# Designing a minibinder against a Lactococcus methyltransferase domain-containing protein

The target is a methyltransferase domain-containing protein from Lactococcus.

Target sequence: MLDIGCGEGYYLSRFQKEIAPKASNFYGMDISKLGIRMAAKKNPMIHWLVANFAKLPFKEKSVSTVLSMFAEYSVPEIDRILTDDGNIIIVRAANNHLIELKNIIYPEIHEKVKTSSIKTFPGFCVEQENFSYKVTIQSTEDLLSLLLMTPHYWKIKPEGIENLKKFESLEVTISIEIDLLKRQK

Starting binder: GINKEYLAAIVFFAILLLMTPEEQEEALKNMDGSSLALIVLMLYKKVKYSNDPEKRKRYIAIFRKAVKEVAKKDPGFSKEDAEKYIDELEKEFN

Structure prediction before any mutation:
Amino acid sequence: MLDIGCGEGYYLSRFQKEIAPKASNFYGMDISKLGIRMAAKKNPMIHWLVANFAKLPFKEKSVSTVLSMFAEYSVPEIDRILTDDGNIIIVRAANNHLIELKNIIYPEIHEKVKTSSIKTFPGFCVEQENFSYKVTIQSTEDLLSLLLMTPHYWKIKPEGIENLKKFESLEVTISIEIDLLKRQK
Amino acid sequence: GINKEYLAAIVFFAILLLMTPEEQEEALKNMDGSSLALIVLMLYKKVKYSNDPEKRKRYIAIFRKAVKEVAKKDPGFSKEDAEKYIDELEKEFN
């Protein structure tokens, strides 16, 4: 299993320990040298690599499962390295992820939230699963902290931030899409 | 942001769907009880709200395996009640 964009390896380390604790075929890669160094200290059972997603350091047809969690990926490189019976797991935010927050900070620009989909993998079948739940953020401070952790916070106009500050609490939607890809027969 | 336990459980769910029945049993035996509990809840909801009979069949098979392992790790968990709930859902779709 290869995790592209594994960061400090929290998720991959959990998967290795909880699903396949005896397995030696777990690989994590990220462009961050610091993140990989930290990951290697925490779990020496996994092969950690400093690498760019655009040029995967693997031979043709050498990886049985590729995982991408909120990370960029190259379709040609994944296709090249994946075995004939291999699988791909893409994890991404659904279009309605944090929609309540987005509506507050972008009150007139909902159409700029493009429908998100995975890149096309020629010759693959795609099965999708959506997982969602609601959570109430119980303070303005926590709402602002959540905003800082979202992509593109630096593009938010001051009016959007001031609108959010009017809320002492907000129920938000957490919505995650998983795409399972297999080669067509 | 995203609850780390929930996100991990989602990915475990995806990985389990890619496994053989024997691989699923081994993975579920190794999983933490809190992860298993989340997976059981996710599978139940997927069976309840899915309109795809083939997906429901896959989810029910994994659900029964997961329930068995949760019961070993959590003495407050009723395997019998969980299996009754899924059996009732299965009857409703047939």

All structures and binding outcomes here are computed predictions, with no experimental measurement behind them.

## Helix 1 and its hydrophobic partners

Candidate 1, G1W/A8V, is expected to leave the strength of the complex about unchanged. In the binder's N-terminal loop, G1 only grazes target L146, whereas W1 rests against target L146 and M149. On helix 1, V8 keeps the alanine's contact with target Y11 and adds target R14 and F15. The extra contacts bring no clear benefit, so the starting design remains the current lead.

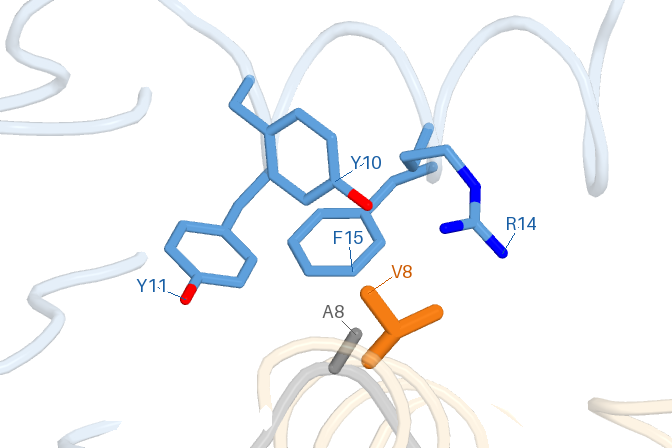
A8V, with the old side chain in gray, the new one in orange, and target Y10, Y11, R14 and F15 in blue. Here and below, any dashes link polar atoms that lie close in one sampled model; the text goes by what most predictions agree on, which may be fewer bonds.

For candidate 2, the F12H/I15T variant, predicted binding deteriorates. On helix 1, H12 keeps target F15 and I19 but loses E18, while T15 keeps target F15 but loses M1 and I19. Both substitutions put a smaller, more polar side chain against a mostly hydrophobic patch, which probably explains the decline.

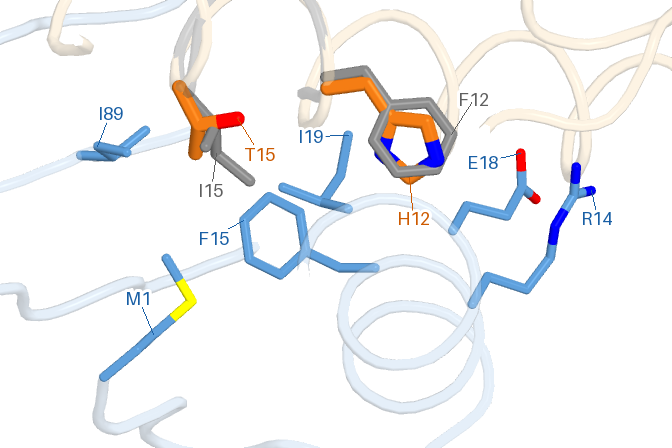
F12H/I15T beside target M1, F15, E18 and I19.

Following E5D/I10F in candidate 3, the complex is predicted to be more stable. D5 preserves the salt bridge from helix 1 to target R14. F10 retains the isoleucine's contacts with target F131, I176 and I178 and extends to target E129 and N130. The ring's broader coverage is a plausible cause, though the two substitutions are not tested separately. Both carry forward into the current lead.

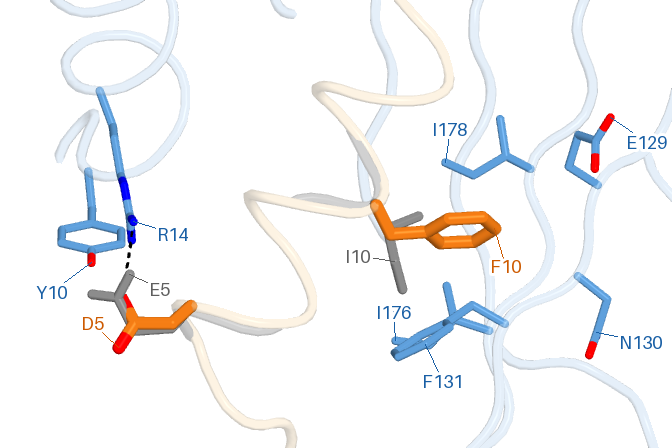
E5D/I10F with target R14, E129, N130, F131, I176 and I178.

Incorporating F10V/M42A in candidate 4 is predicted to reduce affinity. Of the ring's former partners, V10 reaches only target F131 and I178. On helix 3, A42 gives up the methionine's contact with target F131. Shortening both side chains likely leaves this aromatic residue and its surroundings poorly covered.

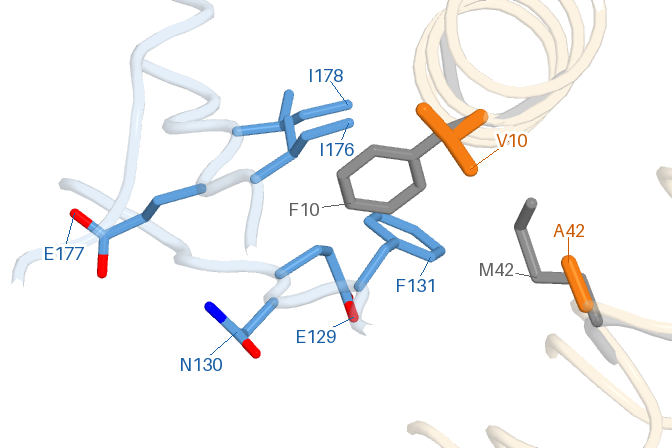
F10V/M42A near target F131, I176 and I178.

Candidate 5, the binder with V11A/K55L, is expected to bind far less avidly than the current lead. On helix 1, A11 still touches target F15 and M69, with less bulk than valine. On helix 4, K55 has a salt bridge to target E129 and a hydrogen bond to the backbone of target Q128, while L55 merely brushes target E127. Losing those polar links may be costly, but the smaller residue at position 11 could share the blame.

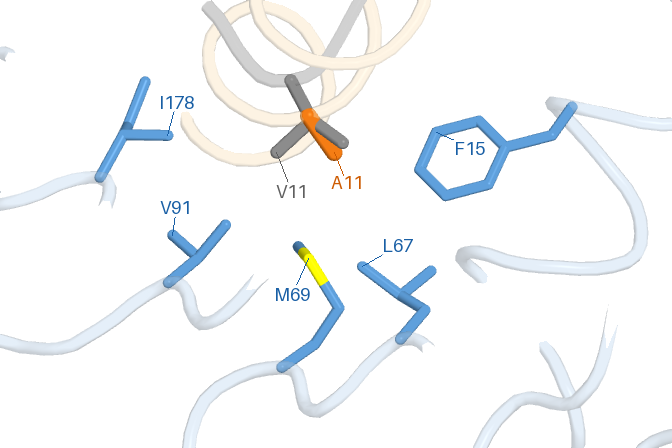
V11A among target F15, L67, M69 and V91.

I'd call candidate 6, Y6Q/V11S, a predicted loser for binding. Y6 lies against target F131 and Y133, but Q6 hardly reaches even the latter. S11 keeps target F15 and loses M69, and the binder's N3 loses its backbone hydrogen bond to target Y133. These polar side chains seem poorly matched to the aromatic and aliphatic surface under helix 1.

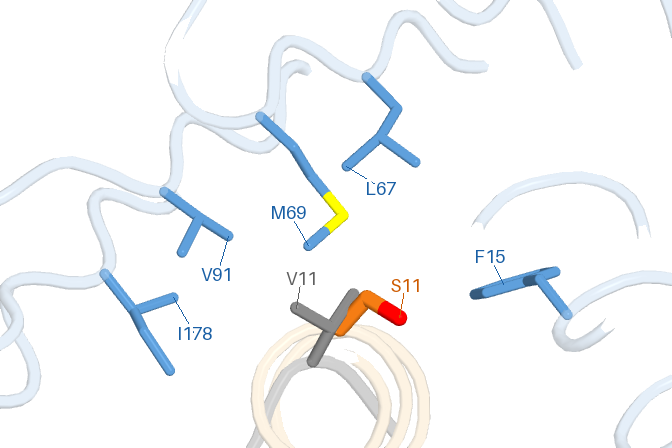
V11S with target F15, L67, M69 and V91.

## The surfaces around target E18 and F131

Candidate 7, K4Q/S35T, is expected to leave the complex about as strong as before. Q4 on helix 1 leans on target Y10 and Y11 as the lysine does, suggesting that its charge matters little. T35 on helix 3 retains a hydroxyl group and the serine's hydrogen bonds to target R14 and E18. Neither substitution is kept.

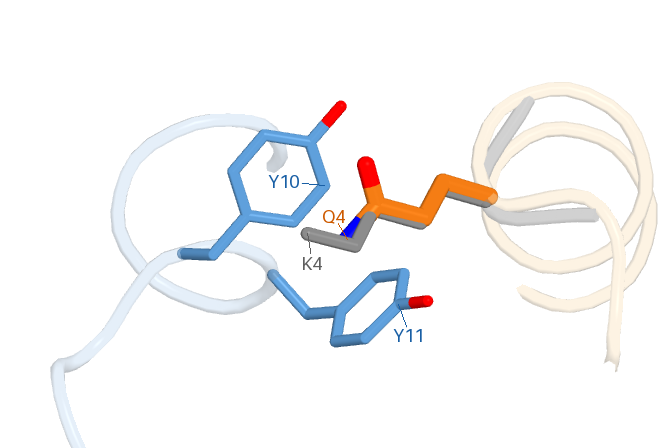
K4Q beside target Y10 and Y11.

For candidate 8, the F10L/M31I variant, computed binding weakens. L10 holds target F131 and I176 but lets go of E129, N130 and I178. In the loop before helix 3, I31 loses the methionine's packing and backbone-to-backbone hydrogen bond with target E18, and the binder's S35 also stops bonding to that glutamate. A β-branched residue may disturb the loop, so the decline need not come from position 10.

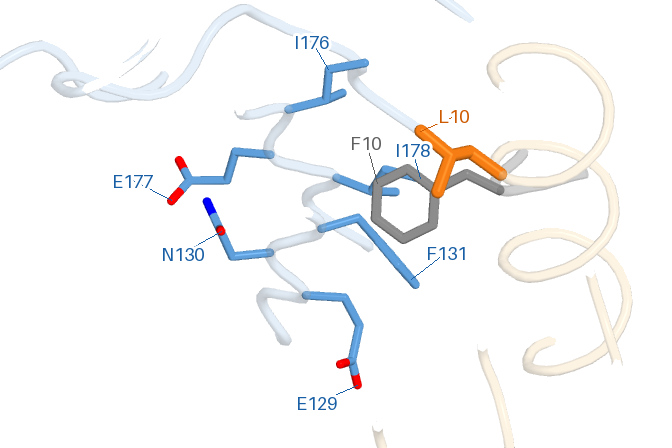
F10L near target E129, N130, F131, I176 and I178.

Following M31R/S35W in candidate 9, the modelled complex is less stable. R31 trades the backbone hydrogen bond with target E18 for a salt bridge, but also brings its positive charge close to target R14. W35 loses the serine's hydrogen bonds to both residues, and the backbone bond between the binder's D32 and target E18 disappears. The new salt bridge apparently cannot replace this network.

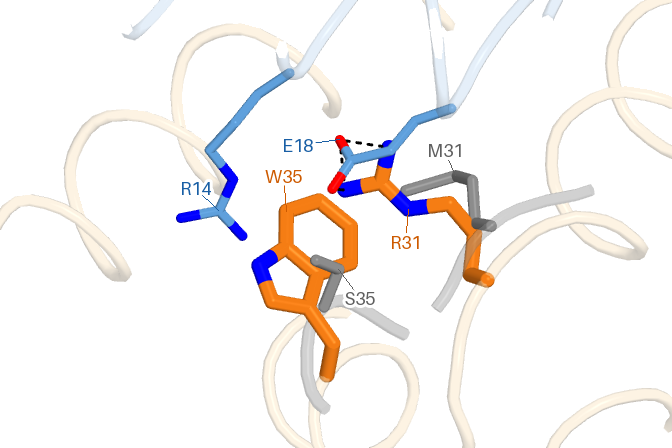
M31R/S35W with target R14 and E18.

## The target's strands and the adjacent helix

Incorporating A14V/R58M in candidate 10 is expected to lower affinity. On helix 1, V14 adds target I89, E129 and F131 to the alanine's contact with I178, while the binder's L17 loses target L180. On helix 4, M58 forfeits the arginine's salt bridge to target E127 and finds no lasting partner. The missing charge, crowding at position 14, or both could be responsible.

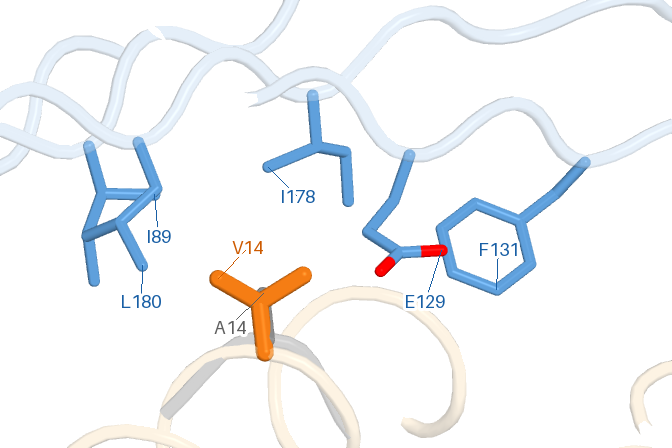
A14V among target I89, E129, F131, I178 and L180.

Candidate 11, the binder with L7W/F12W, is predicted to bind much less avidly than the current lead. W7 keeps the leucine's contacts with target Y11, M69, F70 and I176 and adds H97. W12 loses target R14 but gains a hydrogen bond to target E18. These local changes do not explain so large a drop. However, backbone hydrogen bonds vanish between the binder's N3 and target Y133, and between the binder's M31 and target E18. The bulky indoles may shift how the binder sits.

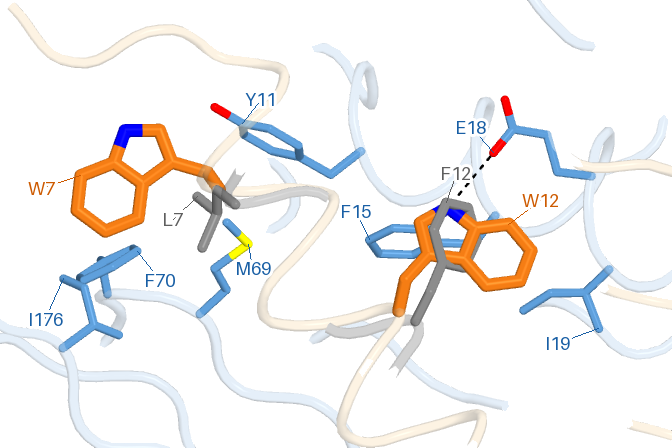
L7W/F12W with target Y11, F15, E18, I19, M69 and F70.

I'd call candidate 12, F10M/L17F, roughly neutral for predicted binding. M10 keeps target F131 and I176 and exchanges the ring's other partners for target Y133. Farther along helix 1, F17 retains target L180 but loses E129. A flexible hydrophobic chain seems workable at position 10, at least in this pairing. The current lead stands.

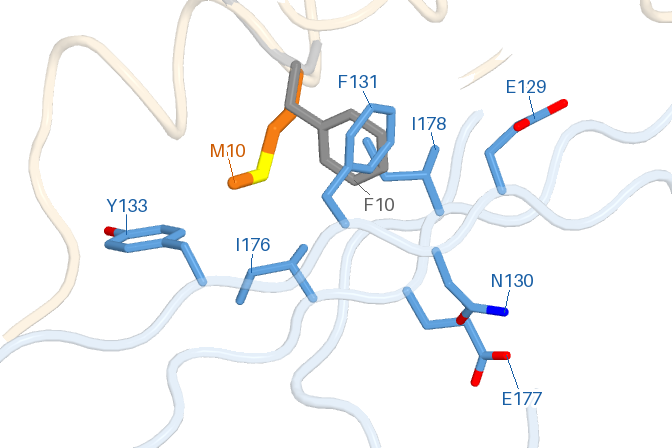
F10M near target F131, Y133, I176 and I178.

Candidate 13, L18M/K46E, is expected to weaken the complex greatly. On helix 1, M18 keeps target N87 and L180 and swaps I89 for K182. On helix 3, K46 has a salt bridge to target E129 and a hydrogen bond to the backbone of target N130. E46 loses both and sets a negative charge beside target E129. This reversal is the likelier cause, although it is not isolated.

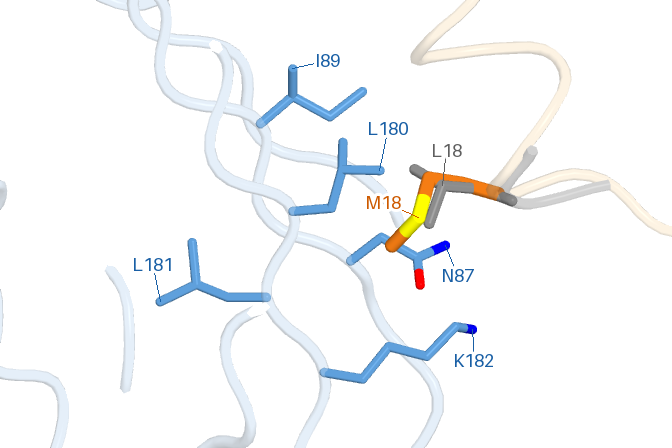
L18M beside target N87, I89, L180 and K182.

## Helix 1 and the binder's loops

For candidate 14, the Y6W/F12M variant, predicted binding improves. W6 meets target F131 and Y133 as the tyrosine does, but with a larger ring system. M12 keeps target F15, E18 and I19 while losing R14. Elsewhere, the binder's V11 gains target V91, and its D32 settles against target E18. Broader aromatic packing or the methionine's flexibility may help, but the contacts do not separate their roles. Both substitutions join the current lead.

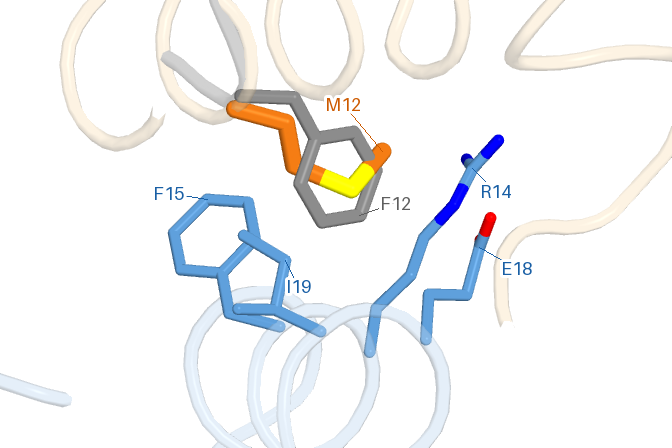
F12M with target R14, F15, E18 and I19.

Following D32K/K45N in candidate 15, the complex is predicted to be about equally stable. In the loop, K32 keeps the aspartate's packing and backbone hydrogen bond with target E18. It removes a like-charge pairing with that glutamate but creates another with target R14, so the effects may cancel. Neither K45 nor N45 on helix 3 makes a lasting target contact. The pair is not retained.

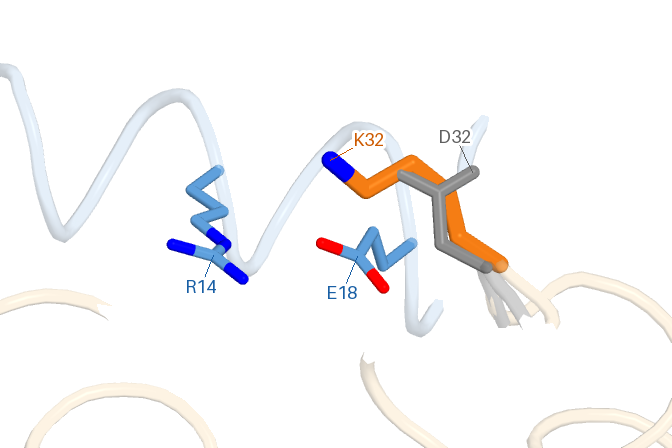
D32K near target R14 and E18.

Incorporating L7V/Y59W in candidate 16 reduces computed affinity. V7 keeps target Y11 but no longer reaches M69 or F70, and the binder's I2 loses target F70, I174 and I176. On helix 4, W59 still lies against target E129 but lacks the tyrosine's hydrogen bond to it. Looser packing near the N-terminus and the lost bond could both contribute.

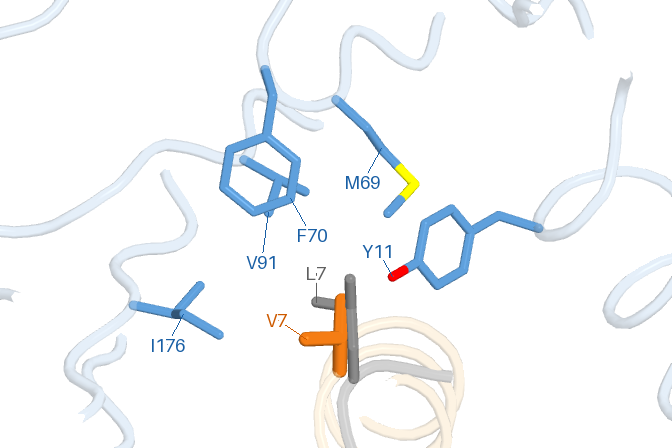
L7V with target Y11, M69, F70 and I176.

Candidate 17, the binder with N3V/F10L, is expected to bind about as avidly as the current lead. In the N-terminal loop, V3 exchanges a backbone hydrogen bond to target Y133 for packing against target L146 and M149. L10 again holds only target F131 and I176. The binder's W6 gains target V135 and I174, while its I2 loses target F70, H97 and I174. Gains and losses appear to balance, and neither substitution carries forward.

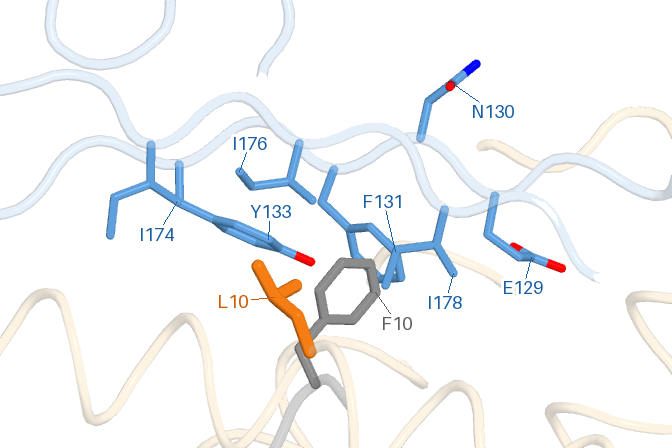
F10L among target E129, F131, Y133, I176 and I178.

## The whole interface

The best design overall is candidate 14, carrying E5D/Y6W/I10F/F12M. It is predicted to bind better than the starting design, and its interface is modelled with confidence.

Final binder: GINKDWLAAFVMFAILLLMTPEEQEEALKNMDGSSLALIVLMLYKKVKYSNDPEKRKRYIAIFRKAVKEVAKKDPGFSKEDAEKYIDELEKEFN

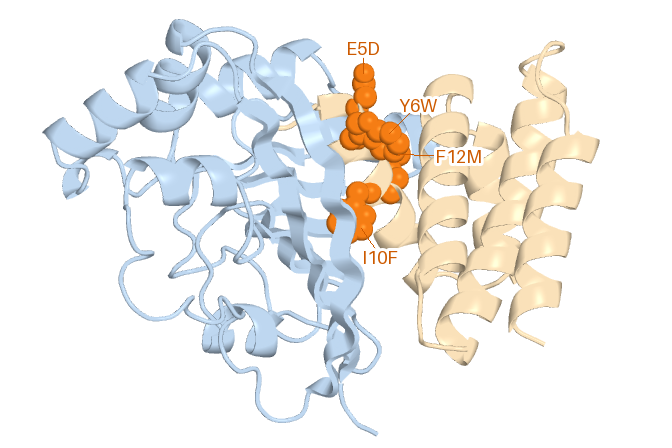
The final complex, with the target in pale blue, the binder in pale orange, and the E5D/Y6W/I10F/F12M side chains as orange spheres.

The predictions favor a hydrophobic face on binder helix 1. They prefer a large aromatic at position 6, against target F131 and Y133, and a sizeable hydrophobic residue at 10. Phenylalanine reaches most widely there, though methionine and leucine are tolerated in some pairings. Leucine at 7, valine at 11, methionine at 12 and isoleucine at 15 complete the favored face. Because the substitutions come in pairs, these individual preferences are inferences.

Around that face, the predictions favor keeping the binder's K46, K55 and R58 opposite target E127 and E129, with Y59 adding a hydrogen bond. They also favor backbone bonds from binder positions 31 and 32 to target E18, and a small hydroxyl-bearing residue at 35. They argue against small or polar replacements on the hydrophobic face, tryptophans at both 7 and 12, bulk at 35, and a negative charge beside target E129.